The starting design is a 114-residue nanobody that sits against a mostly helical patch of a SufE family protein from a Chromatiales bacterium, touching it with all three CDR loops.

Target sequence: METLERIIETFEFFEDWEDRYRYLEELGERLSAFPEGLKTPEHLVHGCVSQVWVVAEPQPGSQPTVLRFRGDSDTPIIKGILAILLAMYDGRTPDEALALEPDELFQRLGIYEHLSPNRHVGVYAMVEKFRNLARACRRAA

Starting nanobody: DVQLQESGGGLVQAGGSLRLSCAASGSILSFVVVGWWRQAPGKEREFVARILLARSTKLADSVKGRFTISIDSAENTLALQMNRLKPEDTAVYYCFAFDGGKYWGQGTQVTVSS

Structure prediction before any mutation:
């Protein structure tokens, strides 16, 4: 998968939104397969027009404990945005995850400028899902 | 430290065809973007065609329907098939690759006579 640094560099390489939009779709296409058995109401991100699922699990044997995030969506552009969130959040401790600022990154990449208001609501809901999963894993540790 | 080398340029009459090839020292499939830009005398370098993540192609409007970009993974090369060439296609054609850094070939001259 693309690193967050590579994603940022690639976004900044492209000069227009059409290319950035296509890159988001291609990032989404490259996400690891998400098990159908994990597409449950518990894993669903509520508040999105699109269907979005996110799970997190502690990496066995990691010290300090780090989280492995996975997700999927039925909507290509949202799946691309999810890929950016996964690149930000995966492999971090719960405390590191809770300190992340995805809104600042999405502003920098011009994503919020080109999303409809309904998509903004959905992106906020996705971010809150990631944060809630990190809080849950911190409590269980 | 990626090296790119173009070949296939030359002189051709309008309406003719040329096939450019670009060899890469590393795996061409590992780049986020591979493509072709061109520069005519007295003009800025301009986009011609690219492949994104080895899947998504884009061509400049001026060459759509005439040019085709492809990867030959067995030869580890990027190709640009140029058909129905016009005098305005005359330029130095540069192979380009991007993986976070930008890499350019030395260029190959394409000259289309009327």
């Amino acid at each position: 998968m693309e690193t967050l640094e590579r994603i940022i560099e690639t976004f900044e390489f492209f000069e227009d939104w059409e290319d950035r939009y296509r890159y988001l779709e291609e990032l989404g296409e490259r996400l690891s397969a998400f098990p159908e058995g994990l597409k449950t109401p518990e894993h669903l991100v509520h508040g999105c027009v699109s269907q979005v699922w996110v799970v997190a699990e502690p990496q066995p044997g990691s010290q300090p404990t780090v989280l492995r995030f996975r997700g999927d969506s039925d909507t290509p552009i949202i799946k691309g945005i999810l890929a950016i969130l996964l690149a930000m959040y995966d492999g971090r401790t719960p405390d590191e995850a809770l300190a992340l600022e995805p809104d600042e990154l999405f502003q920098r990449l011009g994503i919020y400028e080109h999303l409809s208001p309904n998509r903004h609501v959905g992106v906020y809901a996705m971010v809150e899902k990631f944060r809630n999963l990190a809080r849950a894993c911190r409590r269980a540790a | 430290d990626v090296q790119l080398q173009e070949s296939g340029g030359g002189l051709v009459q309008a309406g003719g065809s040329l096939r450019l090839s670009c060899a890469a020292s590393g795996s061409i499939l590992s780049f986020v973007v591979v493509g072709w830009w061109r520069q005519a005398p007295g003009k800025e370098r301009e986009f011609v065609a690219r492949i994104l993540l080895a899947r998504s192609t884009k061509l400049a409007d001026s060459v759509k329907g005439r040019f085709t970009i492809s990867i030959d993974s067995a030869e580890n090369t990027l190709a640009l098939q140029m058909n129905r060439l016009k005098p305005e296609d005359t330029a130095v054609y540069y192979c380009f690759a991007f993986d976070g850094g930008k890499y350019w070939g030395q260029g190959t001259q394409v000259t289309v006579s009327s």

Residues are numbered sequentially along each chain, not by an antibody scheme. CDR1 and CDR3 gather around the target's Arg6, Thr10 and Phe13, while CDR2 covers Phe14 and a charged stretch from Asp19 to Arg30. All structures and binding effects described here are computed, and however plausible, none has been measured.

## Variant 1: Val33

The binder's Val33, which rests against target Phe13, changes to Glu. The predicted effect is strongly negative, and the model finds no reliable way to seat the nanobody. A charge beside an aromatic ring may be costly in this setting.

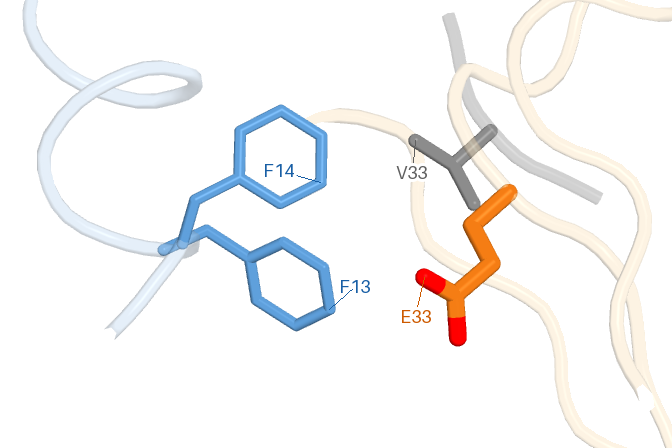
Val33 to Glu near target Phe13 and Phe14, with the old side chain gray, the new one orange and target residues blue. Each close-up shows one of several predicted models, with close polar atoms joined by dashes; the discussion ignores those that don't recur across predictions.

## Variant 2: Ser56 and Gly100

Ser56, lying against target Arg22 and Glu26, becomes Thr, and Gly100, which grazes target Arg6 and Glu9, becomes Glu. The pair ranks far lower. With no dependable structure to inspect, neither mutation can be singled out.

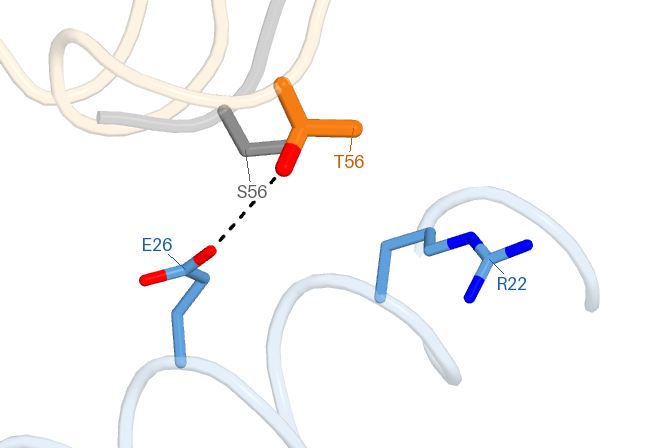
Ser56 to Thr beside target Arg22 and Glu26.

## Variant 3: Val33, Arg50 and Ser56

Val33 to Thr and Ser56 to Ile alter contacts with target Phe13, Arg22 and Glu26, while Arg50 to Tyr replaces a salt-bridge partner of target Asp19. By the model, binding is much less likely, and the placement is uncertain. Losing the charge pair is one possible cause.

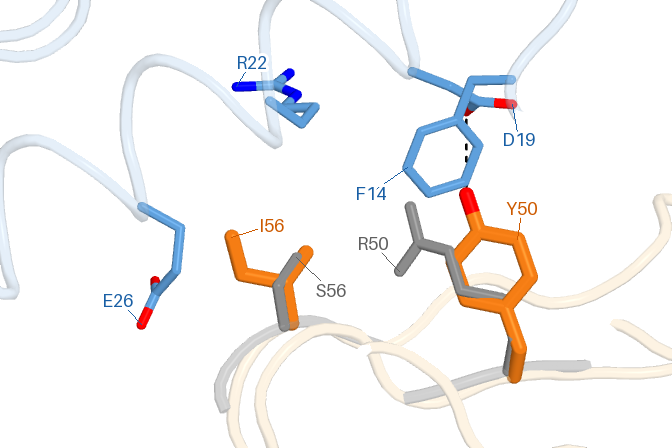
Arg50 to Tyr and Ser56 to Ile, with target Phe14, Asp19, Arg22 and Glu26.

## Variant 4: Phe98

Phe98 to Tyr adds a hydroxyl to a CDR3 ring that touches target Glu9, Thr10 and Phe13. This is expected to hurt badly. The tyrosine hydrogen-bonds to the backbone of Thr10 but leaves Phe13, and the binder's Val32 and Val33 lose their contacts too. Satisfying the hydroxyl seems to disturb the surrounding packing.

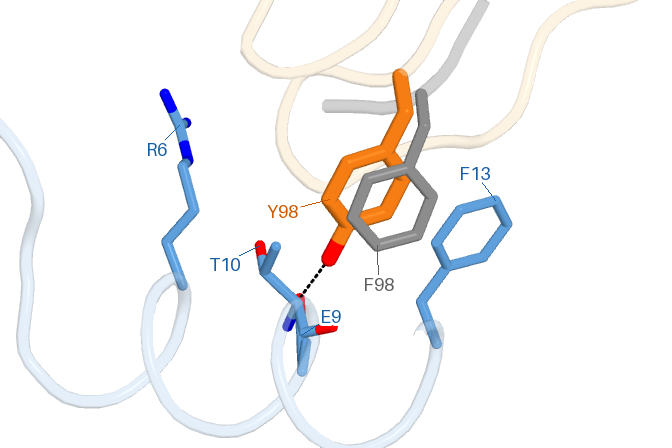
Phe98 to Tyr among target Arg6, Glu9, Thr10 and Phe13.

## Variant 5: Ala54

Ala54, a CDR2 residue with no consistent target contact, becomes Arg. The variant ranks lower. The new side chain lands near target Arg30 without finding an acidic partner, so repulsion is the likely reason.

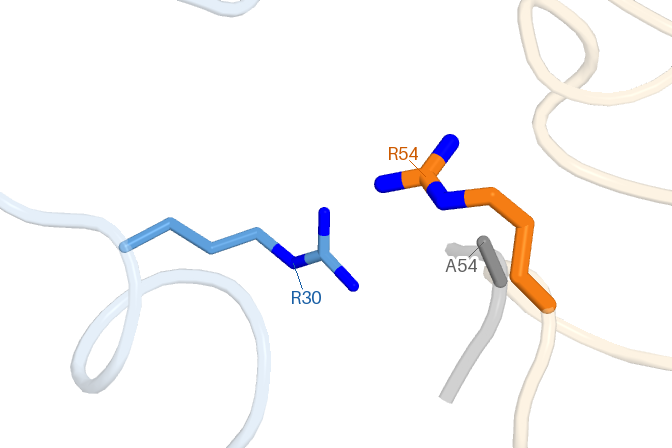
Ala54 to Arg near target Arg30.

## Variant 6: Leu52, Phe96 and Gly100

Leu52, nestled against target Phe14, Arg22 and Tyr23, becomes Phe. Phe96, on target Phe13, becomes Asn, and the lightly engaged Gly100 becomes Phe. The predicted effect is sharply negative, with no convincing complex. Added bulk or the loss of an aromatic contact could be responsible.

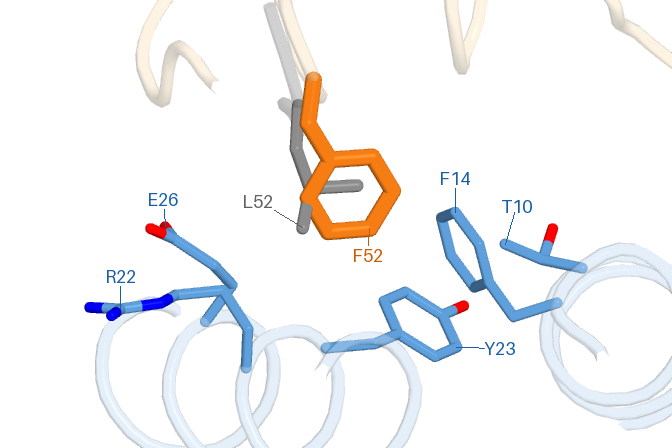
Leu52 to Phe, with target Thr10, Phe14, Arg22, Tyr23 and Glu26.

## Variant 7: Phe98 and Gly100

Phe98 to Tyr returns at the contact with target Glu9, Thr10 and Phe13, joined by Gly100 to Leu near target Arg6. This ranks far below the working design, still the starting sequence. Leucine reaches Arg6 and Glu9, and tyrosine bonds to the Glu9 backbone, but the binder's Asp99 loses its backbone hydrogen bond to Arg6. The new contacts may come at the expense of the loop's fit.

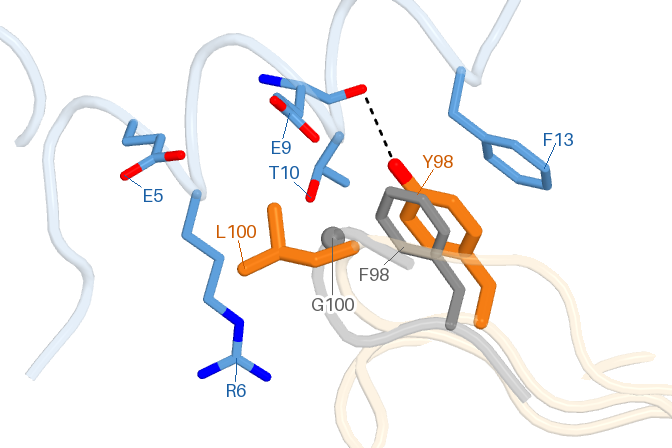
Phe98 to Tyr and Gly100 to Leu along target Glu5, Arg6, Glu9, Thr10 and Phe13.

## Variant 8: Arg50, Leu52 and Leu53

Arg50 to His, Leu52 to Pro and Leu53 to Ile rework the salt bridge to target Asp19 and the packing around target Tyr23. The model finds this variant far less likely to bind and cannot place it with confidence. Histidine is mostly uncharged and proline may distort CDR2, though their effects cannot be separated.

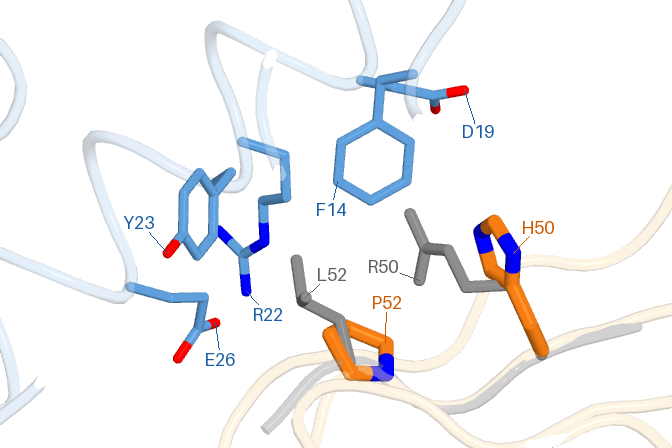
Leu52 to Pro and Arg50 to His, laid onto the earlier design's pose, with target Phe14, Asp19, Arg22, Tyr23 and Glu26.

## Variant 9: Leu52 and Ser56

Leu52 becomes Arg and Ser56 becomes Lys, replacing two residues that both touch target Arg22. The combination is expected to hurt greatly, and no clear binding arrangement emerges. Two more positive charges around that arginine may be too many.

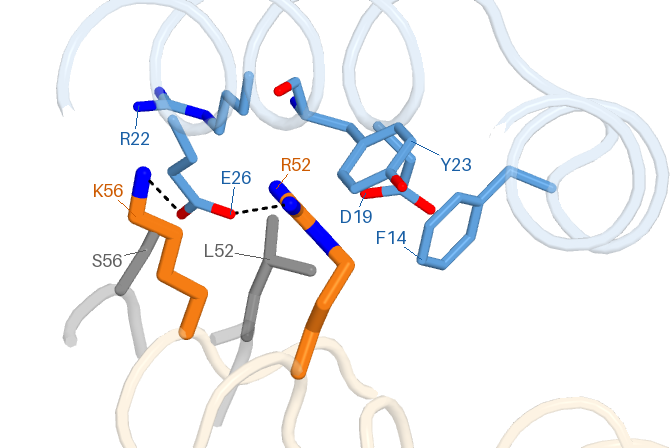
Leu52 to Arg and Ser56 to Lys near target Phe14, Asp19, Arg22, Tyr23 and Glu26.

## Variant 10: Val32 and Ser56

Val32, against target Arg6 and Thr10, becomes Ile, while Ser56, against target Arg22 and Glu26, becomes Tyr. The predicted effect is positive, and both mutations enter the working design.

Ile32 keeps Thr10 and Tyr56 keeps Arg22. The binder's Leu52 trades target Tyr23 for Asp19, and other contacts disappear, including a salt bridge from binder Lys58 to Asp19. Larger side chains may fill the interface better, but the contacts do not explain the gain.

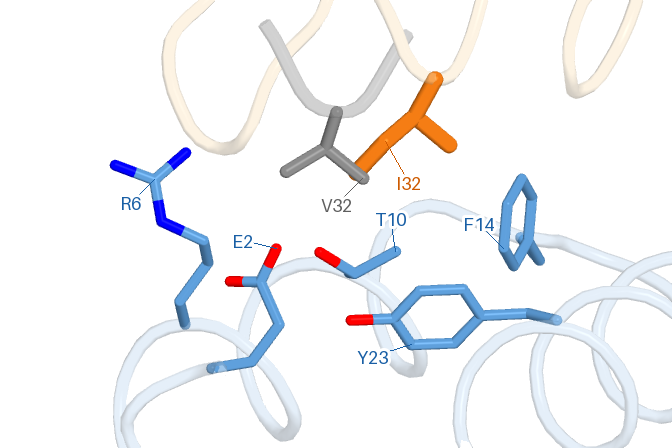
Val32 to Ile, with target Arg6, Thr10, Phe14 and Tyr23.

## Variant 11: Arg50, Leu53 and Phe98

Arg50, paired with target Asp19, becomes Met. Leu53, on target Tyr23 and Glu26, becomes Asp, and Phe98, on target Thr10 and Phe13, becomes Trp. The result ranks much lower.

Trp98 hydrogen-bonds to Thr10, and Asp53 forms a salt bridge with target Arg30. However, Asp53 also sits close to the negative Glu26, and Met50 touches target Phe14 with no bridge to Asp19. These electrostatic costs plausibly outweigh the gains.

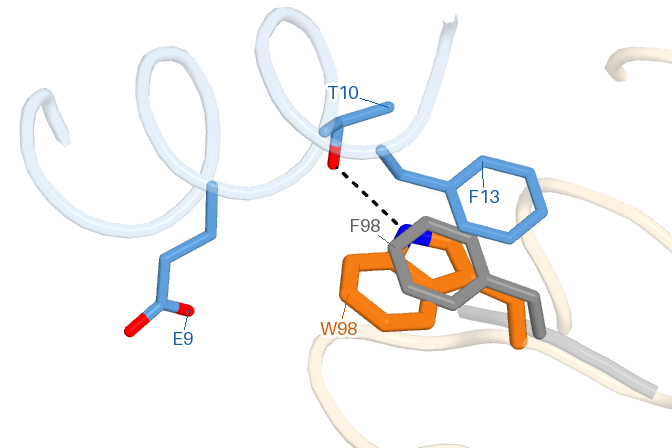
Phe98 to Trp beside target Glu9, Thr10 and Phe13.

## Variant 12: Phe98 and Gly100

Phe98, on target Thr10 and Phe13, becomes Tyr, and Gly100, just brushing target Glu9, becomes Gln. The predicted effect is about neutral, so the working design stays. Tyrosine keeps both contacts, and glutamine hydrogen-bonds to target Arg6 as binder Asp99 loses its own bond there, perhaps an even trade.

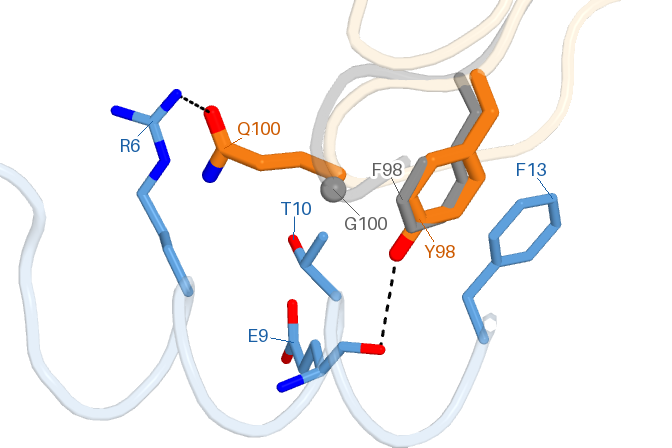
Phe98 to Tyr and Gly100 to Gln, with target Arg6, Glu9, Thr10 and Phe13.

## Variant 13: Val33, Leu52 and Ala54

Val33, now touching target Phe13 and Phe14, becomes Glu. Leu52, against target Phe14, Asp19 and Arg22, becomes Arg, as does the unengaged Ala54. By the model, this variant is more likely to bind, and all three mutations are carried forward.

Glu33 stays on Phe13, while Arg52 keeps Phe14 and forms a salt bridge with Asp19. Arg54 is again near target Arg30, but now pairs with target Glu26. Each mutation appeared earlier in a lower-ranking variant, which suggests that these charges depend on their neighbors and on reaching a partner.

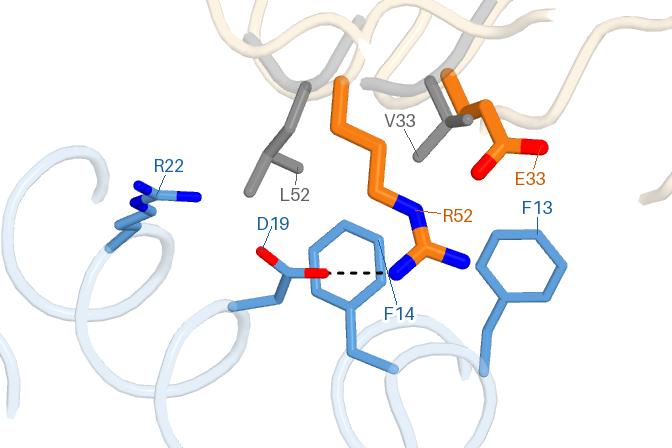
Leu52 to Arg and Val33 to Glu near target Phe13, Phe14, Asp19 and Arg22.

## Variant 14: Phe98

Phe98, still against target Thr10 and Phe13, changes to Tyr alone in this new setting. The mutation is expected to hurt. The ring keeps Phe13 and gains a hydrogen bond to the backbone of target Glu9, but leaves Thr10. The bond apparently does not repay the cost of accommodating a hydroxyl.

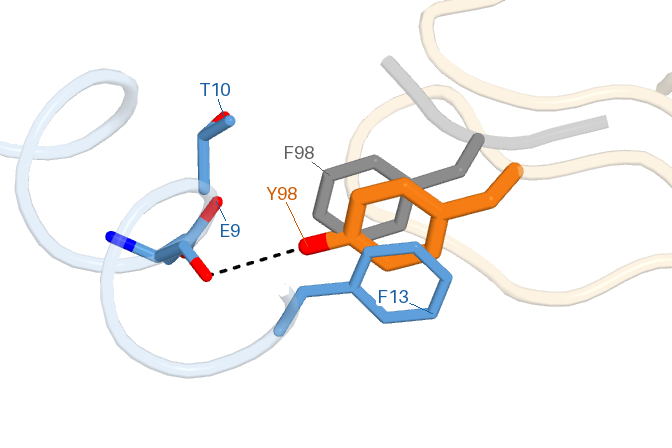
Phe98 to Tyr beside target Glu9, Thr10 and Phe13.

## Variant 15: Gly100

Gly100, in only glancing contact with target Arg6 and Glu9, becomes Gln. This ranks higher and becomes the working design. Glutamine lies against both residues and hydrogen-bonds to Glu9. On the binder, Ile32 also reaches Arg6, and Asp99 swaps its backbone bond to Arg6 for a salt bridge, although Phe98 loses target Thr10. Fuller engagement of this helix probably accounts for the gain.

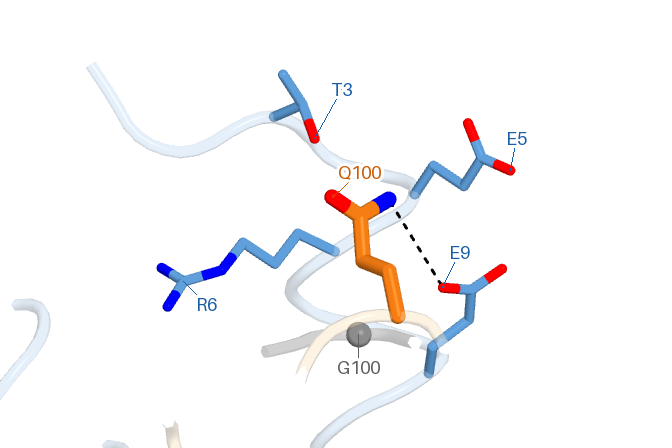
Gly100 to Gln among target Thr3, Glu5, Arg6 and Glu9.

## What this target wants

The best design overall is variant 15, which ranks far above the start and has a confidently predicted interface. It carries Val32 to Ile, Val33 to Glu, Leu52 to Arg, Ala54 to Arg, Ser56 to Tyr and Gly100 to Gln.

Final nanobody: DVQLQESGGGLVQAGGSLRLSCAASGSILSFIEVGWWRQAPGKEREFVARIRLRRYTKLADSVKGRFTISIDSAENTLALQMNRLKPEDTAVYYCFAFDQGKYWGQGTQVTVSS

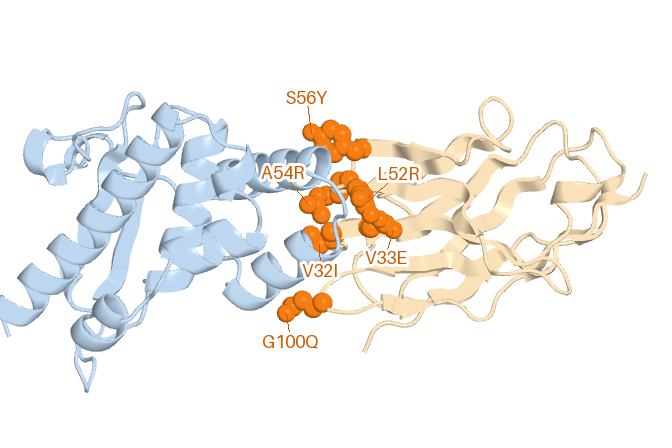
The whole final complex, with the target pale blue, the binder pale orange and side chains that differ from the start as orange spheres.

The predictions favor aromatic packing around target Phe13, supplied by the binder's Phe96 and Phe98. Next to that, they favor polar partners for target Arg6 and Glu9, namely Asp99 and Gln100. The glutamine is the only mutation predicted to help when tested alone.

In CDR2, the favored pattern is arginine that reaches an acid: binder positions 50 and 52 pair with target Asp19 (52 also with Glu15), 54 with Glu26, and 55 with Glu29. The binder's Leu53 adds nonpolar contact with target Phe14 and Tyr23. Its Ile32 and Tyr56 are supported only as a pair, and Glu33 only alongside the new arginines.

The predictions argue against tyrosine at binder position 98, which never improves a design, and against a positive charge near target Arg30 with no acidic partner. They also favor keeping the binder's Arg50, since every variant replacing it ranks far lower, although each carries other mutations too.